Student: The target is a carboxymuconolactone decarboxylase-like domain-containing protein from Streptococcus.

Target sequence: MTQSRFDIGLEKFAEIDGELGQATKENLDQISPDLSRMVIEMFGDVYKREGLPLRTRELIAISTLLAMGGCEEQLRMHTYAALSAGVTKEEIVEILIQDINYCGIARVLNAAKVIKDVLA

Starting nanobody: QVQLVESGGGLVQAGGSLRLSCAASGSNSRLNIMGWYRQAPGKERELVAAISYGGTTEYADSVKGRFTISRDNAKNTVYLQMNSLKPEDTAVYYCNFDVLVLRGGSFLIEDYWGKGTPVTVSS

Here is the predicted structure of the unmutated complex.
Amino acid sequence: MTQSRFDIGLEKFAEIDGELGQATKENLDQISPDLSRMVIEMFGDVYKREGLPLRTRELIAISTLLAMGGCEEQLRMHTYAALSAGVTKEEIVEILIQDINYCGIARVLNAAKVIKDVLA
Amino acid sequence: QVQLVESGGGLVQAGGSLRLSCAASGSNSRLNIMGWYRQAPGKERELVAAISYGGTTEYADSVKGRFTISRDNAKNTVYLQMNSLKPEDTAVYYCNFDVLVLRGGSFLIEDYWGKGTPVTVSS
Repeated sequence: MTQSRFDIGLEKFAEIDGELGQATKENLDQISPDLSRMVIEMFGDVYKREGLPLRTRELIAISTLLAMGGCEEQLRMHTYAALSAGVTKEEIVEILIQDINYCGIARVLNAAKVIKDVLA
Repeated sequence: QVQLVESGGGLVQAGGSLRLSCAASGSNSRLNIMGWYRQAPGKERELVAAISYGGTTEYADSVKGRFTISRDNAKNTVYLQMNSLKPEDTAVYYCNFDVLVLRGGSFLIEDYWGKGTPVTVSS
């Protein structure tokens, strides 16, 4: 019954998308196998926790990436992941609205552009 | 490579029903949206309905309440139940598979289309 942290990481990536873990590994291995392992293991360390369901974690990810700015590729991927996990278009729009108060209009408008491309 | 196989079209009288099916092969991605578009002669292709892997749906206004999209993720198959059909629903219906993939370090959107299945609704 013992799985490595790496195997758990790949399993948790697969809950988002069946090919995402392997693609991430291949991509990062070109830079450093250590970076690849660390990213995959840390992802699994977080996503194995049962304190929040996957759909909730994806809502949080979208809001966080919106707030950071400059994360357009990750925001696009996590918008698709949220839809895959059962988050609705209406819920994603509510994140944009919610974040006006906390992130400001400029951040929200930049994020809305990325999200509109996914939802169109 | 993703391949789409459509079925279920045909000729039906107004007020009748049809169920379209589309099976996708060649992708194990969950980051996909499947759907149905239609194109009548002389018109542009238009969205009919779409559904994400997680079950989130979108419908064209003209079909709301009459058409229902669903999917079977185990078979990677999308269905369109078309009820209360009208002559204006006559079109070629195309299955669409829209998937986000990681290629060369970038997330890219890839669109795949079926060959189309004709639906004719007679008055």

Structures and binding effects here are all computed predictions, not measurements.

Numbering each chain sequentially, the first trial changes the binder's leucine 31 to tyrosine, glycine 54 to phenylalanine and glycine 105 to proline. Is this a weaker or stronger partner?

Tutor: Weaker, the prediction suggests, so the starting design remains our reference, the best so far. Leu31 in CDR1 lies against target Asp17, Tyr80 and Ala81. Gly54 in CDR2 makes backbone hydrogen bonds with target Leu83 and Ser84, and Gly105 in CDR3 with target Asn27. The variant has no reliable placement, and no single mutation can be blamed.

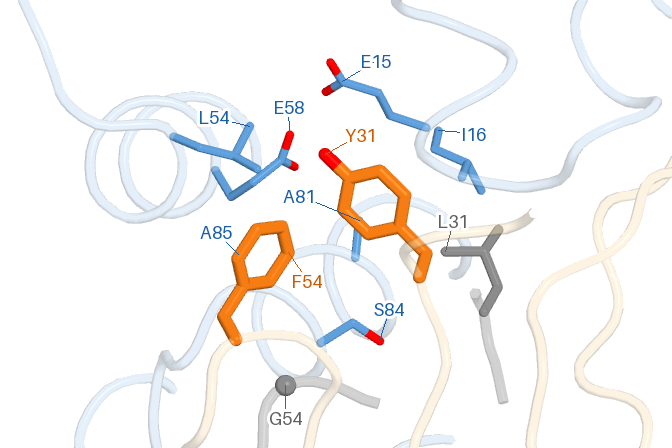
Leucine 31 to tyrosine and glycine 54 to phenylalanine near target Ile16, Ala81 and Ser84, with old side chains gray, new ones orange and target residues blue. Here and below, any dashes link polar atoms that lie close in one sampled model; the discussion ignores those that don't recur across predictions.

Student: Would you expect leucine 31 to phenylalanine alone to loosen the hold?

Tutor: Yes, it is predicted to loosen, and the binding arrangement becomes uncertain. Phenylalanine is still hydrophobic, but its rigid ring may fit poorly where leucine meets target Tyr80 and Ala81.

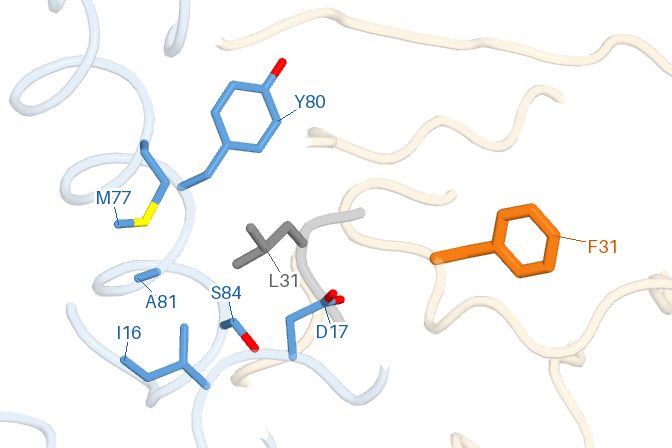
Leucine 31 to phenylalanine, laid onto the reference pose, near target Asp17, Tyr80 and Ala81.

Student: Can I order arginine 30 to lysine, leucine 31 to valine and isoleucine 33 to tryptophan together without losing binding?

Tutor: No, predicted binding drops. In CDR1, Arg30 hydrogen-bonds to the target's Glu15 backbone and, through its own backbone, to target Asp17 and Ser84. Ile33 grazes target Leu83 and Val118. Lysine offers fewer hydrogen-bond donors, valine less reach and tryptophan much more bulk, but without a dependable model I cannot separate them.

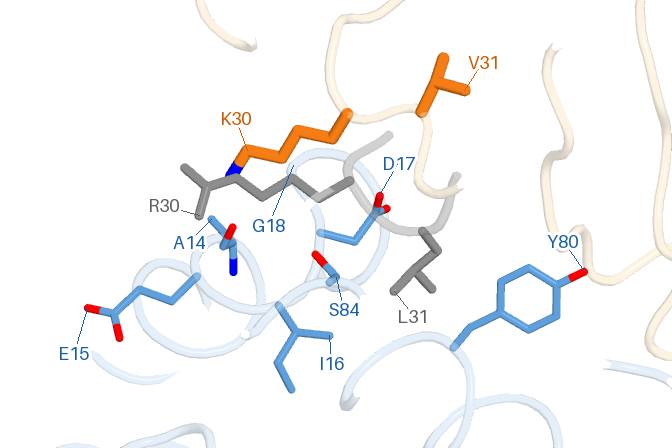
Arginine 30 to lysine and leucine 31 to valine, laid onto the reference pose, near target Glu15, Asp17 and Tyr80.

Student: Does tyrosine 53 to arginine make a weaker or stronger partner?

Tutor: Weaker, by prediction. Tyr53 in CDR2 rests on target Ser84, whereas the arginine variant has no convincing position. A flexible, charged chain may be a poor substitute for that flat ring.

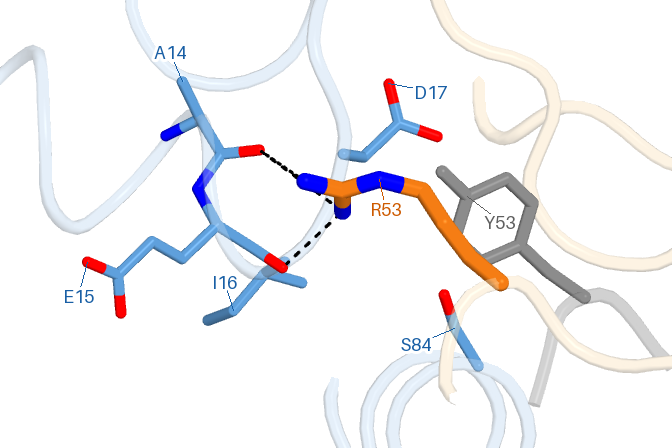
Tyrosine 53 to arginine near target Glu15, Asp17 and Ser84.

Student: Would isoleucine 33 to leucine loosen the hold?

Tutor: Yes, the modelled hold loosens, and the complex becomes uncertain. Ile33 only brushes target Leu83 and Val118, so the contacts don't explain it. Its branching might help shape the binder's loop.

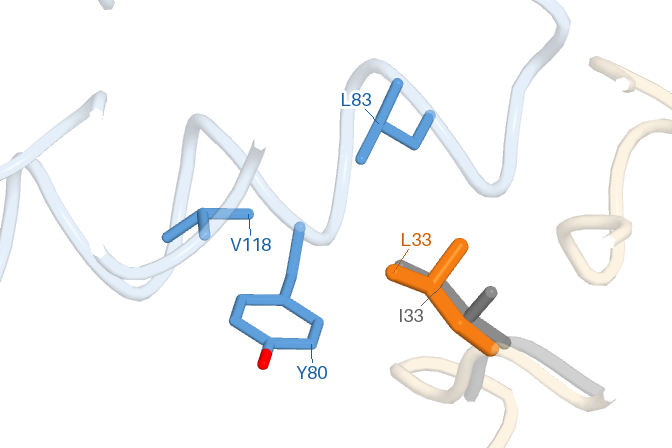
Isoleucine 33 to leucine near target Tyr80, Leu83 and Val118.

Student: Could I order serine 29 to tyrosine and keep binding?

Tutor: No, binding is expected to fall. Ser29 in CDR1 hydrogen-bonds to target Asp17. The variant cannot be placed reliably, but tyrosine's hydroxyl plausibly sits too far from the backbone to do the same job.

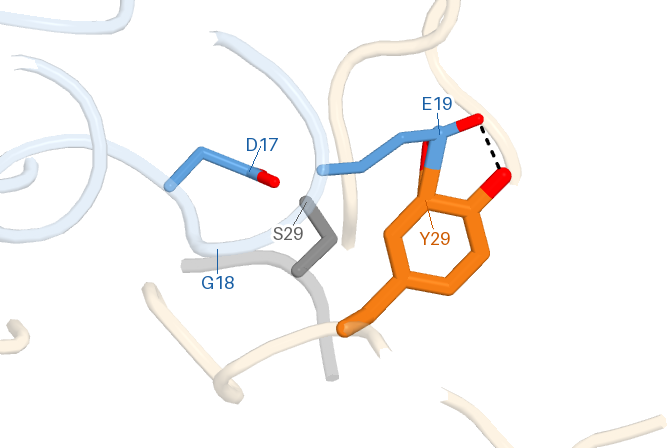
Serine 29 to tyrosine near target Asp17, Gly18 and Glu19.

Student: Is the phenylalanine 107 to glutamate variant weaker or stronger?

Tutor: It is predicted to be weaker, with no trustworthy arrangement. Phe107 in CDR3 covers target Leu20, Glu73 and Met77. Glutamate would put a negative charge beside two hydrophobic residues and another acid, a likely mismatch.

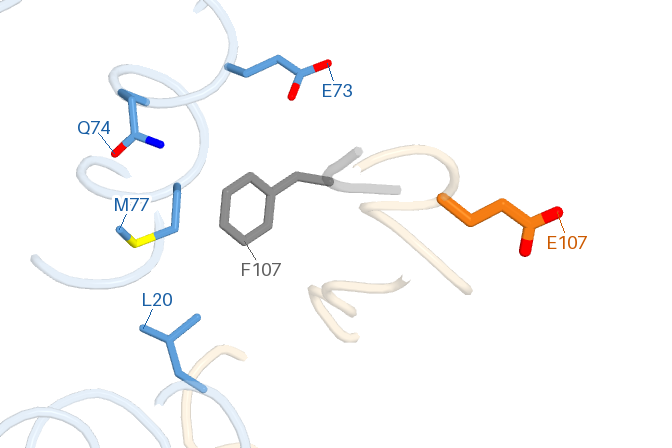
Phenylalanine 107 to glutamate, laid onto the reference pose, near target Leu20, Glu73 and Met77.

Student: Would you expect asparagine 28 to histidine, threonine 56 to serine and aspartate 98 to arginine to loosen the hold?

Tutor: No, they tighten it in the prediction, and all three enter the reference. His28 in CDR1 keeps asparagine's contacts with target Glu19. Ser56 in CDR2 stays against target Thr88, while its hydrogen bond moves from the backbone of target Val87 to that of Lys89. In CDR3, Asp98 bonded to target Tyr80, whereas the longer Arg98 reaches the target's Ala120 backbone. Binder Ile33 also settles against target Tyr80. The credit belongs to the set.

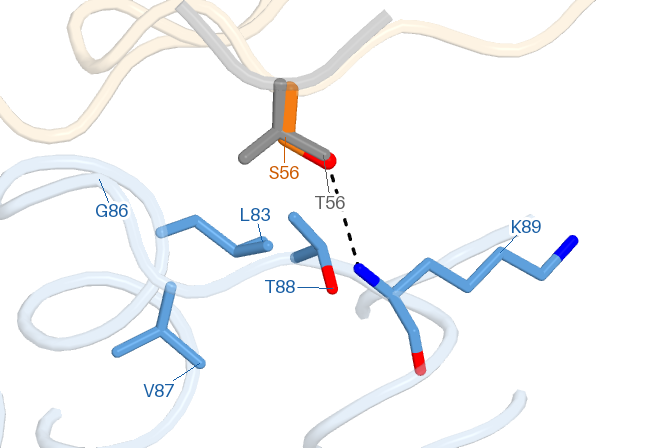
Threonine 56 to serine near target Val87, Thr88 and Lys89.

Student: Can I order glycine 105 to isoleucine without losing binding?

Tutor: Yes, predicted binding holds about steady, though the reference keeps glycine. The backbone bond to target Asn27 disappears and isoleucine finds no lasting contact, which suggests that bond contributes little.

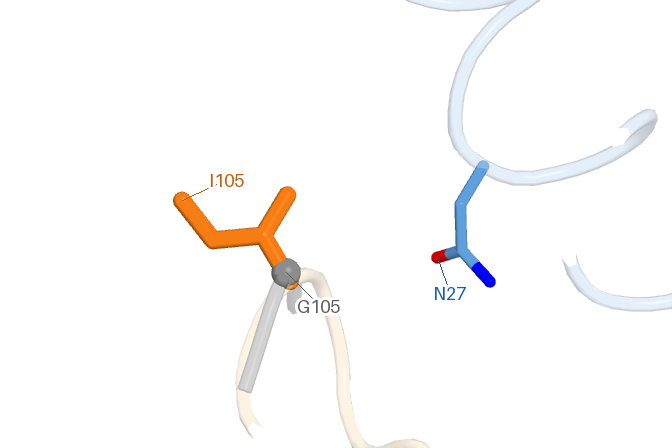
Glycine 105 to isoleucine near target Asn27.

Student: Do serine 29 to asparagine, arginine 98 to threonine and phenylalanine 107 to glutamine make a weaker or stronger partner?

Tutor: Far weaker, as computed, and the placement is unresolved. The mutations put at risk the hydrogen bonds to target Asp17 and Ala120 and the hydrophobic cover on target Leu20 and Met77. This trial cannot apportion the loss.

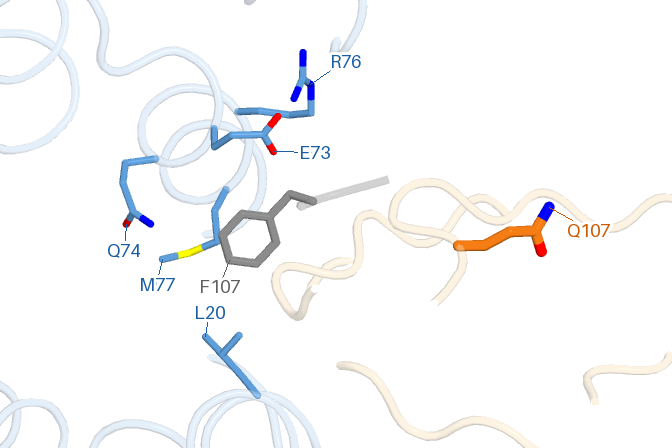
Phenylalanine 107 to glutamine, laid onto the reference pose, near target Leu20, Glu73 and Met77.

Student: Would arginine 98 to tyrosine, phenylalanine 107 to tyrosine and isoleucine 109 to valine loosen the hold?

Tutor: Yes, it is expected to loosen, and no dependable complex emerges. Besides replacing the arginine that reaches target Ala120, this adds a hydroxyl near target Leu20 and Met77 and shortens Ile109, the CDR3 residue against target Tyr80. Any of these could contribute.

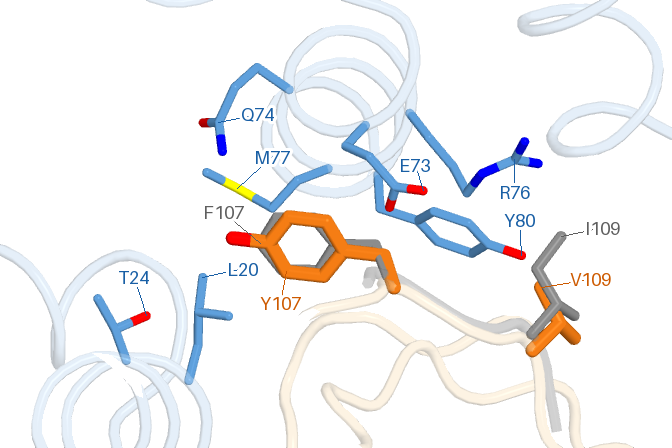
Phenylalanine 107 to tyrosine and isoleucine 109 to valine near target Leu20, Met77 and Tyr80.

Student: Could I order arginine 98 to threonine alone and keep binding?

Tutor: No, predicted binding falls sharply, leaving the arrangement uncertain. Threonine is uncharged and probably too short to reach the target's Ala120 backbone. This mutation could by itself account for the large loss in the earlier combination containing it.

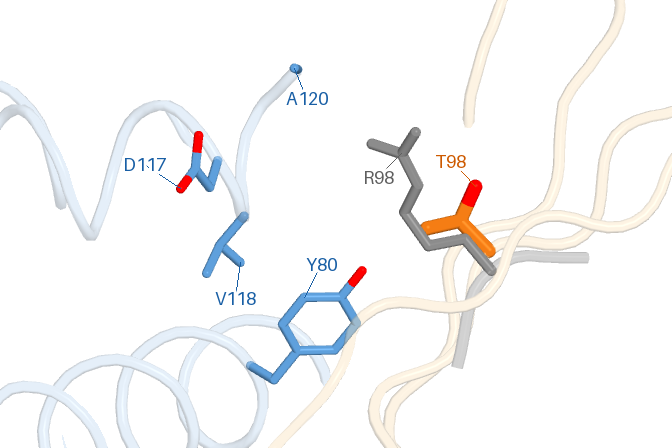
Arginine 98 to threonine near target Tyr80, Asp117 and Ala120.

Student: With asparagine 32 to tyrosine, glycine 54 to arginine and arginine 98 to asparagine, is the binder weaker or stronger?

Tutor: Much weaker, the prediction says, with no credible placement. Asn32 in CDR1 only skims target Tyr80, while Gly54 bonds backbone to backbone with target Leu83, perhaps leaving little room for a side chain. Shortening Arg98 is again a suspect, but it isn't isolated here.

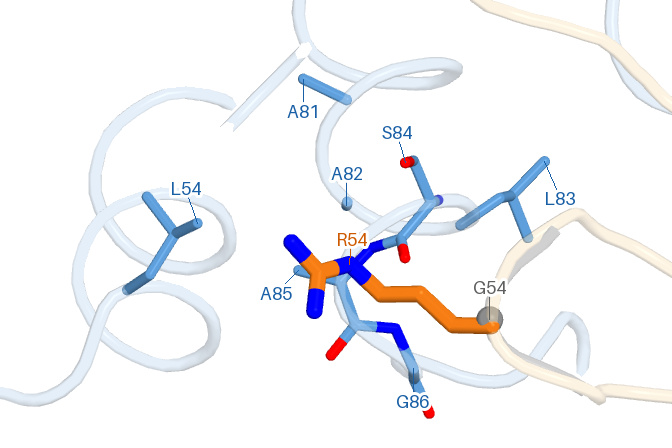
Glycine 54 to arginine, laid onto the reference pose, near target Leu83, Ser84 and Gly86.

Student: Would you expect isoleucine 109 to leucine to loosen the hold?

Tutor: No, the modelled hold tightens, and this becomes the reference. Leucine keeps the contact with target Tyr80 and adds target Val118. Moving the branch outward seems to let it reach both.

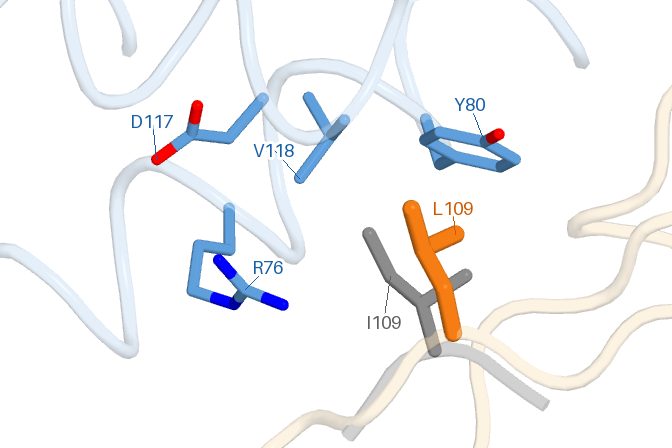
Isoleucine 109 to leucine near target Tyr80 and Val118.

Student: Can I order serine 52 to alanine, glutamate 58 to aspartate and leucine 109 to proline without losing binding?

Tutor: Yes, binding is predicted to improve, and all three carry forward. In CDR2, Ala52 gives up serine's hydrogen bond to the target's Leu83 backbone, while Asp58 keeps the salt bridge to target Lys89 and now also lies against it. Pro109 loses target Val118 and only grazes Tyr80. Binder Arg98 gains a bond to the target's Asp117 backbone, and binder His28 loses its packing with target Glu19. Such mixed changes don't clearly explain the gain. Proline may steady CDR3, but it isn't tested alone.

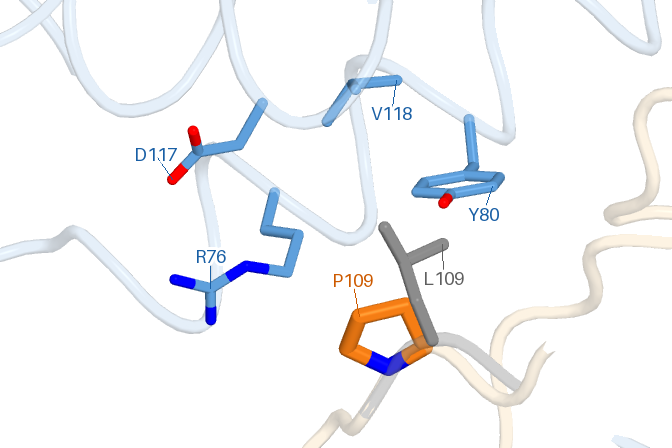
Leucine 109 to proline near target Tyr80, Asp117 and Val118.

Student: Is the serine 56 to isoleucine variant a weaker or stronger partner?

Tutor: Weaker, in the prediction. Isoleucine touches target Gly86, Val87 and Thr88 but forfeits the hydrogen bond to the Lys89 backbone. Binder Leu31 gains contacts, Gly54 switches its bond from target Leu83 to Ser84, and Arg98 loses target Asp117. This exposed stretch of target backbone seems to prefer a hydroxyl to extra hydrophobic surface.

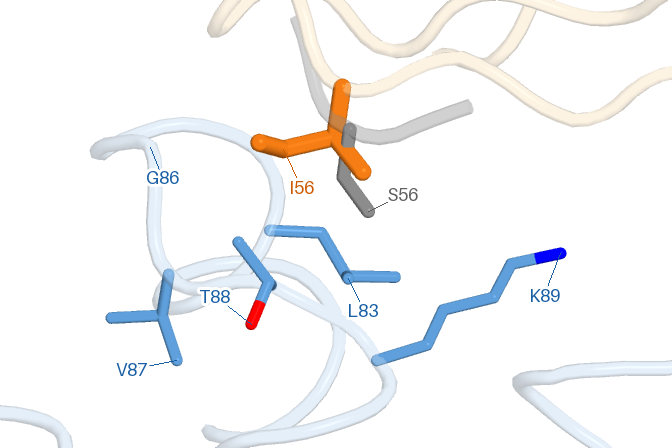
Serine 56 to isoleucine near target Gly86, Thr88 and Lys89.

Student: Would phenylalanine 107 to leucine loosen the hold?

Tutor: No, it is predicted to tighten, giving a new reference. Leucine still covers target Leu20 and Met77 and now rests against Glu73, while its backbone bond shifts from target Glu73 to Arg76. Binder Ser29 gains a backbone bond to target Glu19. The patch apparently wants hydrophobic character without needing a ring.

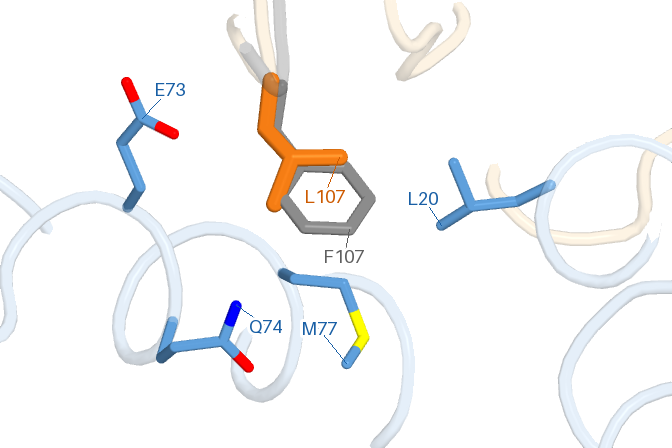
Phenylalanine 107 to leucine near target Leu20, Glu73 and Met77.

Student: Could I order arginine 30 to isoleucine, leucine 31 to tyrosine and leucine 107 to phenylalanine and keep binding?

Tutor: No, predicted binding drops steeply. Ile30 lies against target Ile16, Asp17 and Ser84 but loses arginine's hydrogen bonds to Glu15 and Asp17. Tyr31 spreads onto target Ile16, Met77 and Ser84, and Phe107 returns its backbone bond to target Glu73. Binder Ser27 gains a bond to target Glu19, while Ser56 leaves target Thr88. Broader contact may not repay lost hydrogen bonds, though the mutations' shares are unknown.

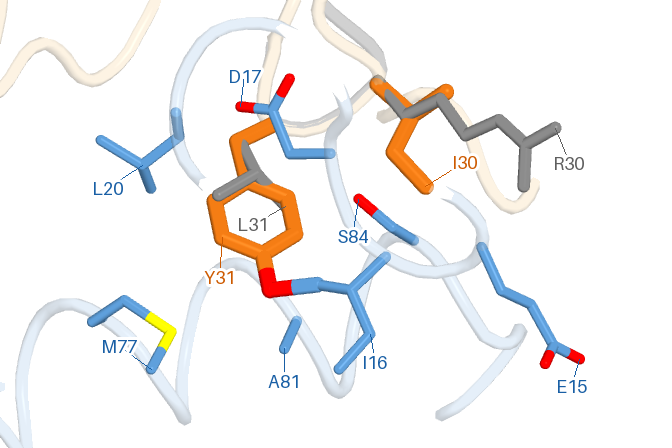
Leucine 31 to tyrosine and arginine 30 to isoleucine near target Glu15, Asp17 and Ser84.

Student: Which design comes out best overall?

Tutor: The reference carrying His28, Ala52, Ser56, Asp58, Arg98, Leu107 and Pro109. Its interface is modelled with confidence, and it is predicted to bind far better than the start.

Final sequence: QVQLVESGGGLVQAGGSLRLSCAASGSHSRLNIMGWYRQAPGKERELVAAIAYGGSTDYADSVKGRFTISRDNAKNTVYLQMNSLKPEDTAVYYCNFRVLVLRGGSLLPEDYWGKGTPVTVSS

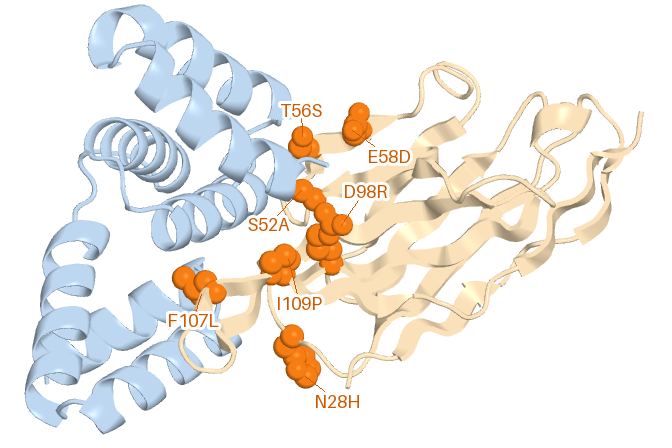
The whole final complex, with the target pale blue, the binder pale orange and side chains that differ from the start as orange spheres.

Student: What does this target want from a binder?

Tutor: The predictions favor medium-sized hydrophobic side chains on its helices. Binder Leu31, Ile33 and Leu100 gather around target Tyr80, and Leu107 covers target Leu20 and Met77. Tyr53 supplies a ring against target Ser84.

Around these, they favor well-placed polar groups. Binder Ser29 and Arg30 bond to the target's Glu15 to Glu19 stretch, Gly54 to the Leu83 backbone, and the long Arg98 to the backbone near the target's C-terminus. Target Lys89 suits a small hydroxyl at binder position 56 and an acid at 58. Proline at 109 is supported only in combination, and 105 tolerates isoleucine.

They disfavor rings at binder positions 29 and 31, leucine at 33, arginine at 53, isoleucine at 56, threonine at 98 and an acid at 107. Bulk at 54 and replacing Arg30 also look risky, though both appear only alongside other mutations.